The target was a PepSY domain-containing protein from Halomonas.

Target sequence: MVLALSASAVICGSAMGDQHWETLYGEVRRGDVVSLETILDWLEAHYIGEVLEVEVERENGYVEYEIKMLGPQNQVVEFEFDGHSGQLMAIEGVRINEMRRP

Starting minibinder sequence: RRIKLSFTPERLDDDDDDDDDDDDFAAKVTITGEFDSDEVRDALLDVDNVLVEFDEEKNEATILSYASDGDNVTELRKAALSVVAKITSFLLQ

Backbone model:
């Protein structure tokens, strides 16, 4: 998918902050998941439309983002991303090419 | 954990014929699915201009996010997306 999304940096929290917070009640850690903001930024850069709905699923370390956009011809198109790689896995809808940015 | 977030501009007035300066508009963010209300509340602690209501029977949280310029749909949408991103980031931790 997009290399910048995986910002190795992921970062990087790996250096110091991580160990600091892994204590009594378990770890609250965002390593290895591409942020929704990064995904949305990518979408706006590549497709014309408005985000209508975001669905996030996390089970057993697996994360998936599903984003519905309303295109300029009133078409609803759904994009599915792998949350760990940031890879676009599927696009479903009609007239998808009509909302792609040059 | 499965969470669905959707948003639309929402008109908040309980009457329609008030002055122009009384129009209350917000972006309505709806969260459904498997979430902990305390976690949603914590995610929004530092967020200004939001109101949150929980409906435990429907497993639903409704968040009203006000933009500093409530007449601008684009700003309302940006505010809603910021709220969605904040909640999502918090819940995926």
């Amino acid at each position: 998918m997009v290399l910048a999304l995986s910002a190795s940096a992921v970062i990087c929290g790996s250096a110091m902050g991580d160990q600091h917070w892994e204590t009594l009640y378990g770890e609250v850690r965002r390593g290895d998941v591409v942020s929704l903001e990064t995904i949305l930024d990518w979408l706006e850069a590549h497709y014309i439309g408005e985000v209508l709905e975001v669905e996030v699923e996390r089970e057993n370390g697996y994360v998936e983002y599903e984003i519905k956009m309303l295109g300029p011809q009133n078409q609803v198109v759904e994009f599915e991303f792998d949350g760990h790689s940031g890879q676009l896995m599927a696009i479903e809808g009609v007239r998808i090419n009509e909302m792609r940015r040059p | 954990r499965r969470i669905k977030l959707s948003f639309t501009p929402e008109r908040l007035d309980d009457d329609d014929d008030d002055d122009d300066d009384d129009d209350d508009f917000a972006a309505k963010v709806t969260i459904t699915g498997e979430f902990d209300s305390d976690e949603v509340r914590d995610a929004l602690l530092d967020v200004d201009n939001v109101l949150v209501e929980f409906d435990e029977e429907k497993n639903e949280a409704t968040i009203l996010s006000y933009a500093s310029d409530g007449d601008n749909v684009t700003e309302l949408r940006k505010a809603a997306l910021s709220v969605v991103a904040k909640i999502t980031s918090f819940l995926l931790q």

Every structure and binding outcome below came from a model, and none was measured.

Due to Val84Ile, in the binder's second helix, the predicted interaction was neither reinforced nor undermined. Val84 had packed against target Val54, whereas the larger isoleucine only grazed target Leu36 and Val54. The starting design remained the parent, the best design so far and the basis of the next variant.

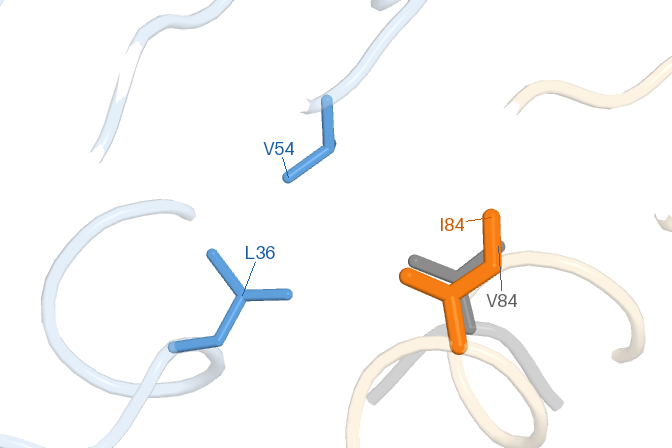
Val84Ile, with the old side chain in gray, the new one in orange and target Leu36 and Val54 in blue. Dashes in these pictures mark polar contacts in a single prediction; some don't hold up in repeat predictions, and the text doesn't count them.

The prediction for Arg1Met/Ile3Met, in the binder's first strand, was affinity-neutral. Both positions kept their backbone hydrogen bonds, to target Arg58 and Val56 respectively. Met1 removed a positive charge near target Arg58, but binder Thr88 and Leu92 lost their packing on target Val56, and Leu92 its hydrogen bond to Arg58. These effects may have cancelled, and the pair was not kept.

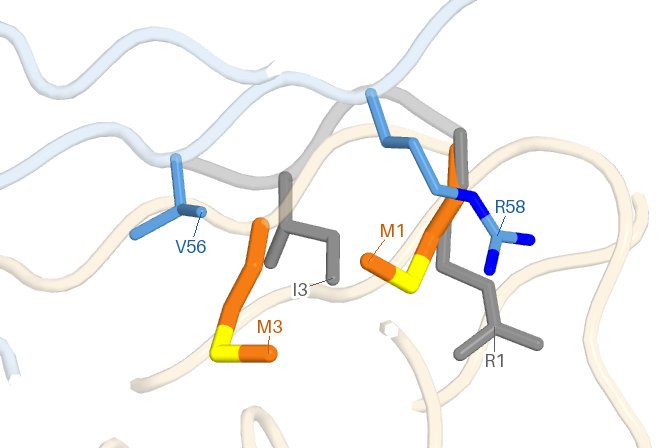
Arg1Met/Ile3Met beside target Val56 and Arg58.

Against the target, the Ile3Ser/Leu91Asp variant was predicted to perform worse than the parent, and it could not be placed reliably. Ile3 had paired its backbone with target Val56, while Leu91, in the second helix, had only brushed target Arg58. Making both hydrophobic residues polar may have loosened the strand and helix, though neither substitution was tested alone.

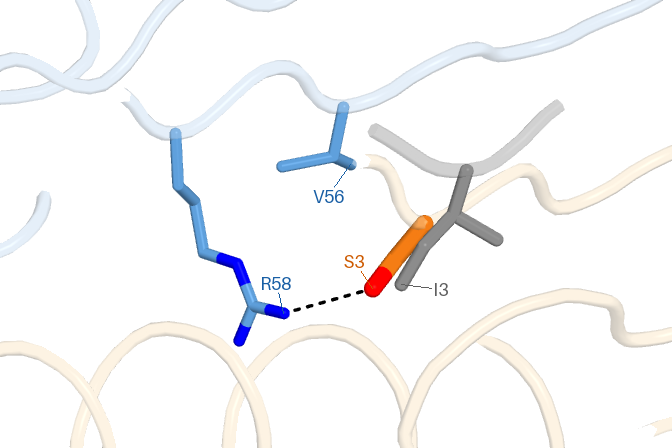
Ile3Ser with target Val56 and Arg58.

What Ser89Ala did, basically, was leave predicted binding as it was. Neither side chain at this second-helix position made a lasting contact with the target, so the hydroxyl appeared dispensable. The parent kept its serine.

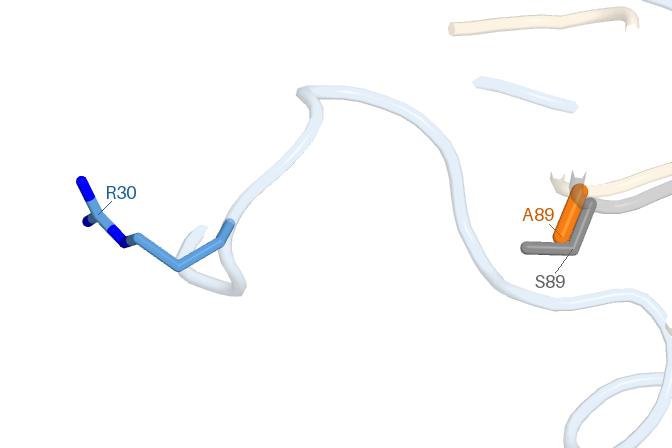
Ser89Ala with target Arg30.

The Arg1Gln/Leu92Val variant was compared with the parent, and its modelled binding was judged equivalent. Gln1 kept the backbone bond to target Arg58 and replaced a like-charge approach with a hydrogen bond, while binder Phe7 gained packing on target Glu53. Near the end of the second helix, Leu92 had nestled among target Val56, Arg58, Val63 and Tyr65, but the shorter valine met only Val33 and Arg58 and lost the backbone bond to the latter. Gains may have offset losses, and the parent stood.

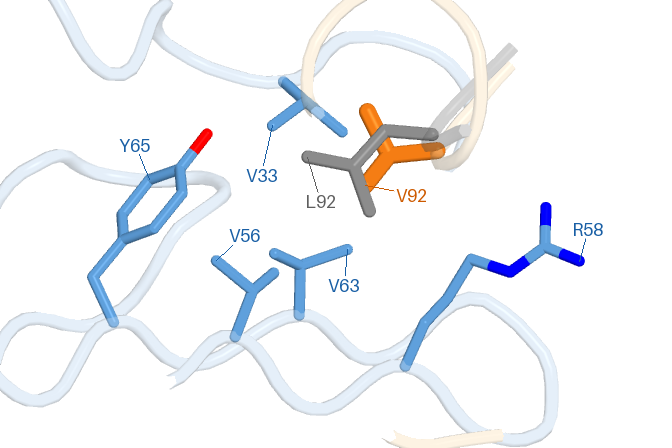
Leu92Val with target Val33, Val56, Arg58, Val63 and Tyr65.

When it came to Leu5Phe, in the first strand, predicted binding got far better. Leu5 had been hydrogen-bonded to target Val54 through the backbone, and phenylalanine kept that bond while also packing on the valine. Binder Phe7 gained a backbone bond to target Leu52, and binder Arg2 gained packing and a salt bridge with target Glu55. The larger ring probably seated the whole strand more snugly against the target's strand. This variant became the parent.

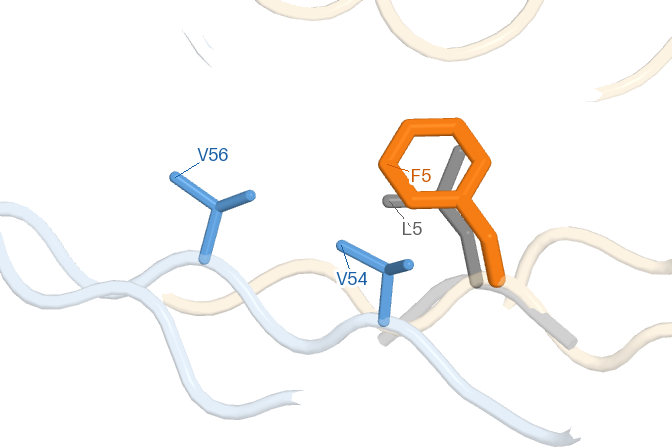
Leu5Phe beside target Val54 and Val56.

With Arg77Lys, in the second helix, the computed interaction was undisturbed. Arginine had both packed against target Glu50 and formed a salt bridge with it. Lysine kept only the bridge, which suggested that the positive charge was the useful feature. Arg77 stayed.

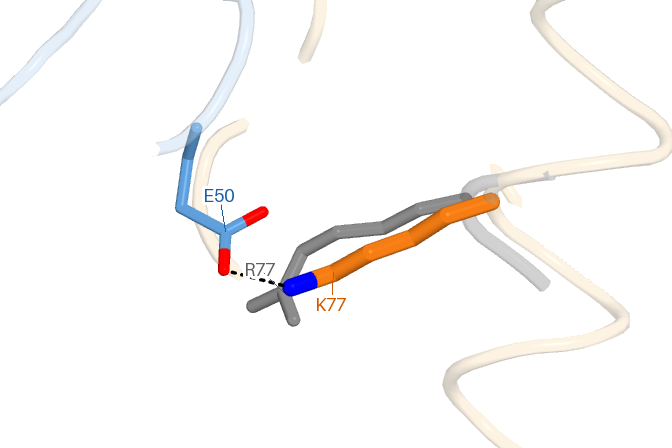
Arg77Lys with target Glu50.

Leu81Gln/Leu91Arg was annotated as strongly affinity-reducing in the prediction, and no dependable bound arrangement emerged. Leu81, in the second helix, had covered target Leu40 and Val51, a nonpolar patch ill suited to an amide. Arg91 would also have brought a positive charge near target Arg58. Either substitution could have been responsible, and both were dropped.

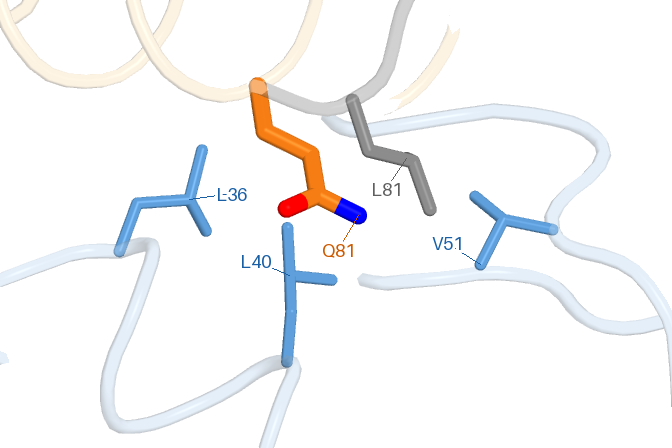
Leu81Gln, laid onto the parent's pose, with target Leu36, Leu40 and Val51.

The Phe5Met/Phe7Leu variant was expected to perform worse than the parent against the target. The backbone bonds to target Val54 and Leu52 survived, but the packing of the two rings across target Val51, Leu52 and Val54 disappeared. Binder Leu81 and Ala85 also lost their packing on target Leu40 and Leu36, respectively. A new salt bridge from binder Lys4 to target Glu53 and packing of binder Val84 on target Val54 apparently did not compensate, and both phenylalanines stayed.

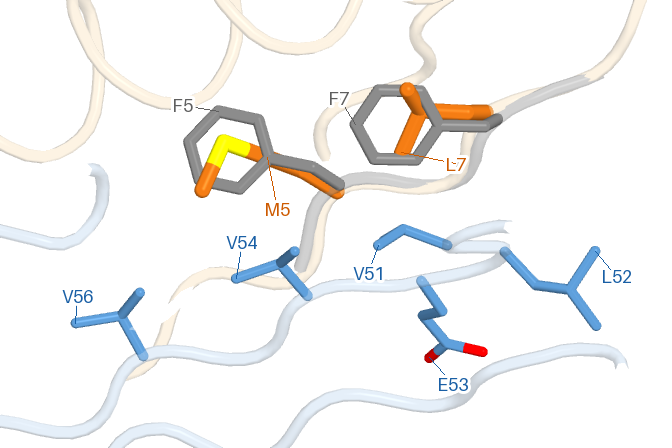
Phe5Met/Phe7Leu with target Val51, Leu52, Glu53, Val54 and Val56.

What Ile3Val/Ile31Leu did was boost predicted binding. Val3 made the same backbone bond to target Val56 as isoleucine had, and position 31, in the binder's second strand, had no persistent target contact before or after. The contacts did not explain the gain or show which substitution supplied it. Both were carried into the new parent.

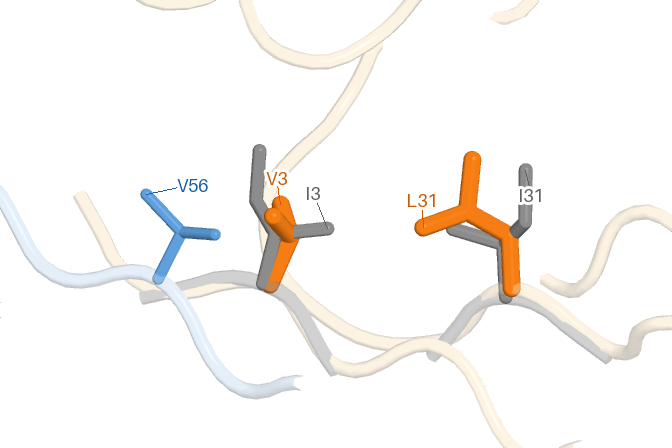
Ile3Val/Ile31Leu with target Val56.

The Leu91Gln/Gln93Tyr variant was set against the parent, and its computed binding was judged far worse, with no trustworthy placement on the target. Leu91 had made only glancing contact with target Arg58, and the terminal Gln93 had formed a backbone hydrogen bond to it. As in the earlier variants with a polar residue at 91, the leucine may have been missed as support for the helix end, but its role was not isolated. The pair was discarded.

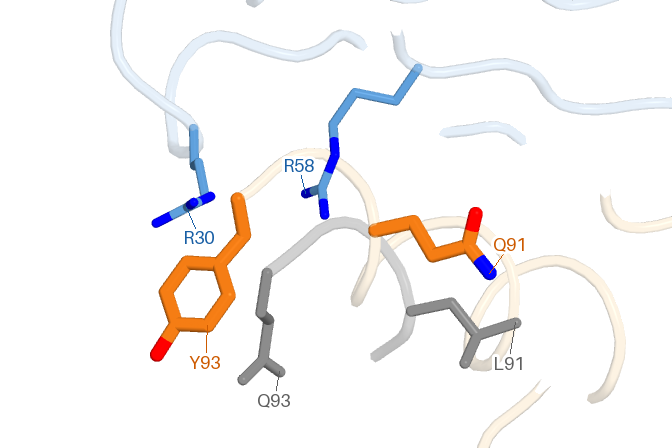
Leu91Gln/Gln93Tyr, laid onto the parent's pose, with target Arg30 and Arg58.

As for Phe5Val, modelled binding to the target got far worse. Valine held the backbone bond to target Val54 but no longer packed on it. Binder Thr88 also lost its packing on target Leu36, although binder Ser6 picked up target Glu53. This single substitution indicated that strand pairing alone could not stand in for the ring's bulk and reach, and Phe5 was retained.

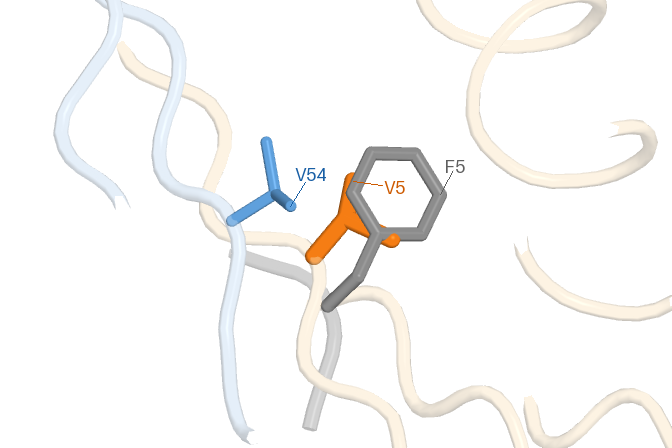
Phe5Val beside target Val54.

Under Lys4Arg, in the first strand, the predicted interaction was essentially unchanged. Lysine had only skimmed target Glu53, Val54 and Glu55, whereas arginine packed on Glu53 and formed salt bridges with both glutamates. Surface salt bridges often yield little because water competes for the charges, which may have applied here. The parent kept Lys4.

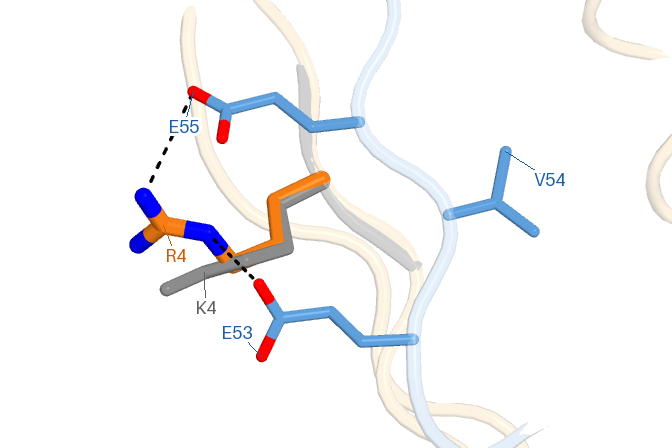
Lys4Arg with target Glu53, Val54 and Glu55.

The computed annotation for Arg1Ser/Glu10Val was affinity-enhancing. Ser1 preserved the backbone bond to target Arg58 without placing a like charge beside it, while binder Gln93 lost its bond to that residue. Position 10, in a binder loop, had no stable target contact in either form. Relief of repulsion was plausible but not a full explanation, since the Met1 and Gln1 variants had removed the same charge without a net gain. The two substitutions entered the parent together.

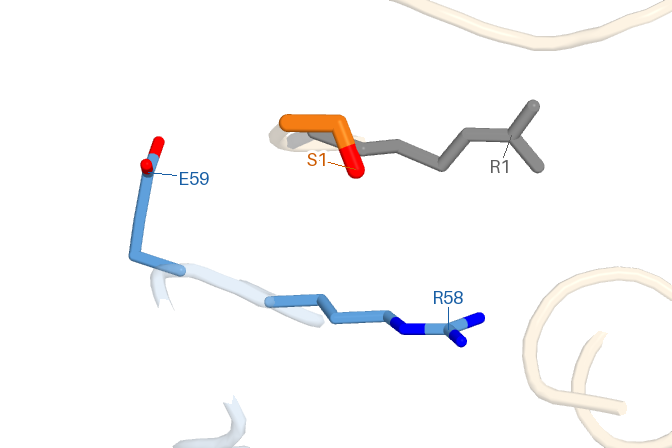
Arg1Ser with target Arg58 and Glu59.

Against the target, the Thr88Val variant was predicted to perform on par with the parent. The two similarly shaped side chains both packed from the second helix onto target Leu36 and Val56, so shape seemed to matter more than the hydroxyl. Thr88 stayed.

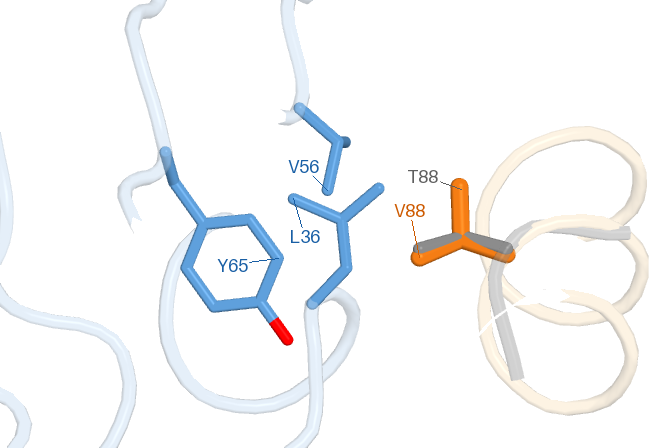
Thr88Val with target Leu36, Val56 and Tyr65.

In effect, Glu39Asp/Leu91Ile left expected binding as it was. Position 39, in the binder's first helix, did not engage the target with either acid, and Ile91 kept the backbone hydrogen bond that Leu91 now made to target Arg58. A hydrophobic replacement at 91 thus appeared acceptable, but the pair was not adopted.

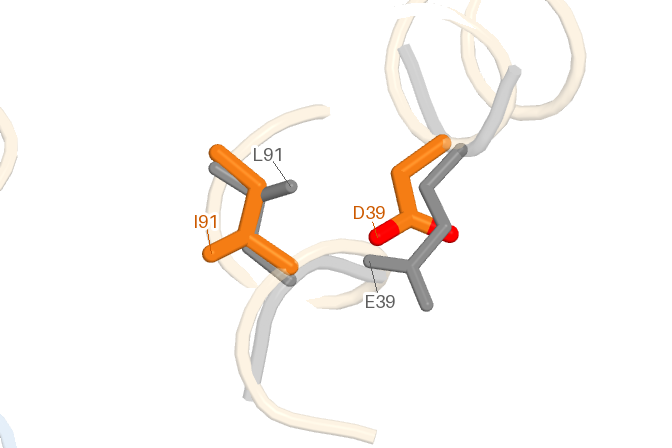
Glu39Asp/Leu91Ile, with no target residue near enough to be drawn.

The Glu34Asp/Leu91Ile variant was weighed against the parent, and its predicted binding was judged equivalent. Binder loop position 34 made no sustained target contact before or after shortening, and Ile91 again held the backbone bond to target Arg58. The parent was unchanged.

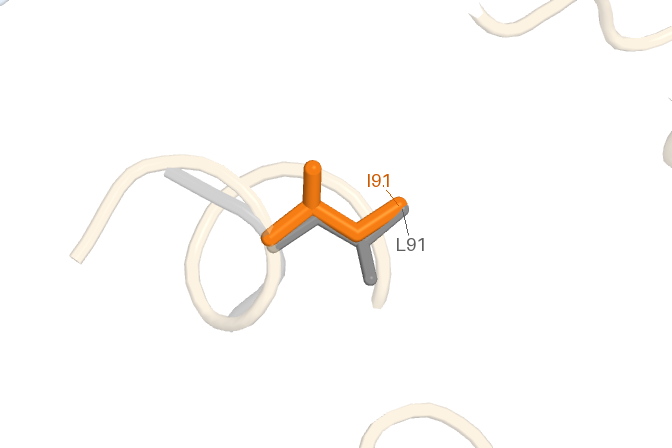
Leu91Ile, with no target residue within drawing range.

When it came to Arg77Ala/Leu92Ile, computed binding got worse, and the variant was set aside. Alanine gave up the packing and salt bridge with target Glu50. Ile92 touched only target Val33, leaving the site that leucine had filled among target Val56, Arg58, Val63 and Tyr65, although binder Gln93 regained its bond to Arg58. Because the Val92 variant had lost much of that packing without a net penalty, the missing charge at 77 was a reasonable but unproven suspect.

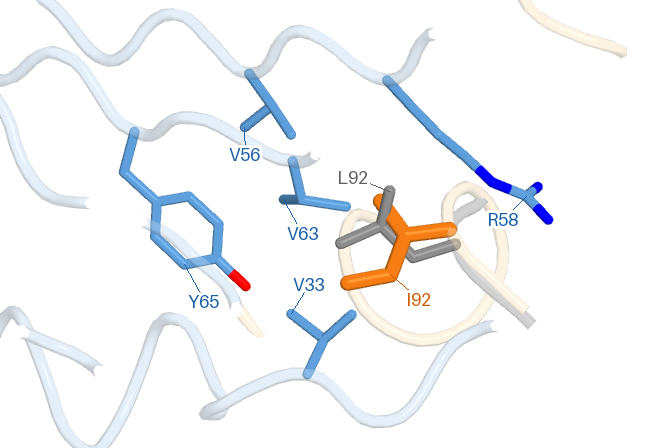
Leu92Ile with target Val33, Val56, Arg58, Val63 and Tyr65.

The best design overall carried Arg1Ser/Ile3Val/Leu5Phe/Glu10Val/Ile31Leu. It was predicted to bind far better than the starting design, with a confidently modelled interface.

Final sequence: SRVKFSFTPVRLDDDDDDDDDDDDFAAKVTLTGEFDSDEVRDALLDVDNVLVEFDEEKNEATILSYASDGDNVTELRKAALSVVAKITSFLLQ

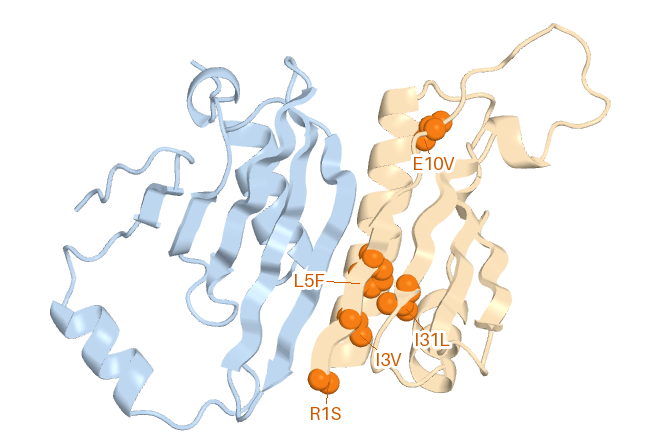
The final complex, with the target in pale blue, the binder in pale orange and side chains that differ from the start as orange spheres.

The predictions favored a binder whose first strand paired, through the backbone at positions 1, 3, 5 and 7, with target Arg58, Val56, Val54 and Leu52. The clearest preference was for phenylalanine at 5, packed on target Val54, with Phe7 alongside covering target Val51 and Leu52. Ser1 and Val3 were favored in combination with Val10 and Leu31, respectively. Binder Arg2 matched target Glu55 and Glu57, but further salt bridges from position 4 added no evident benefit.

Along the second helix, the favored designs had a positive side chain at 77 for target Glu50, leucine at 81 for target Leu40 and Val51, Ala85 against target Leu36 and Glu37, and threonine or valine at 88. Leucine or isoleucine suited 91, and leucine made the fullest contact at 92, although a valine variant was tolerated. The predictions argued most directly against shrinking Phe5 and, from paired substitutions only, against polar or charged residues at 3, 81 and 91 or removal of the charge at 77.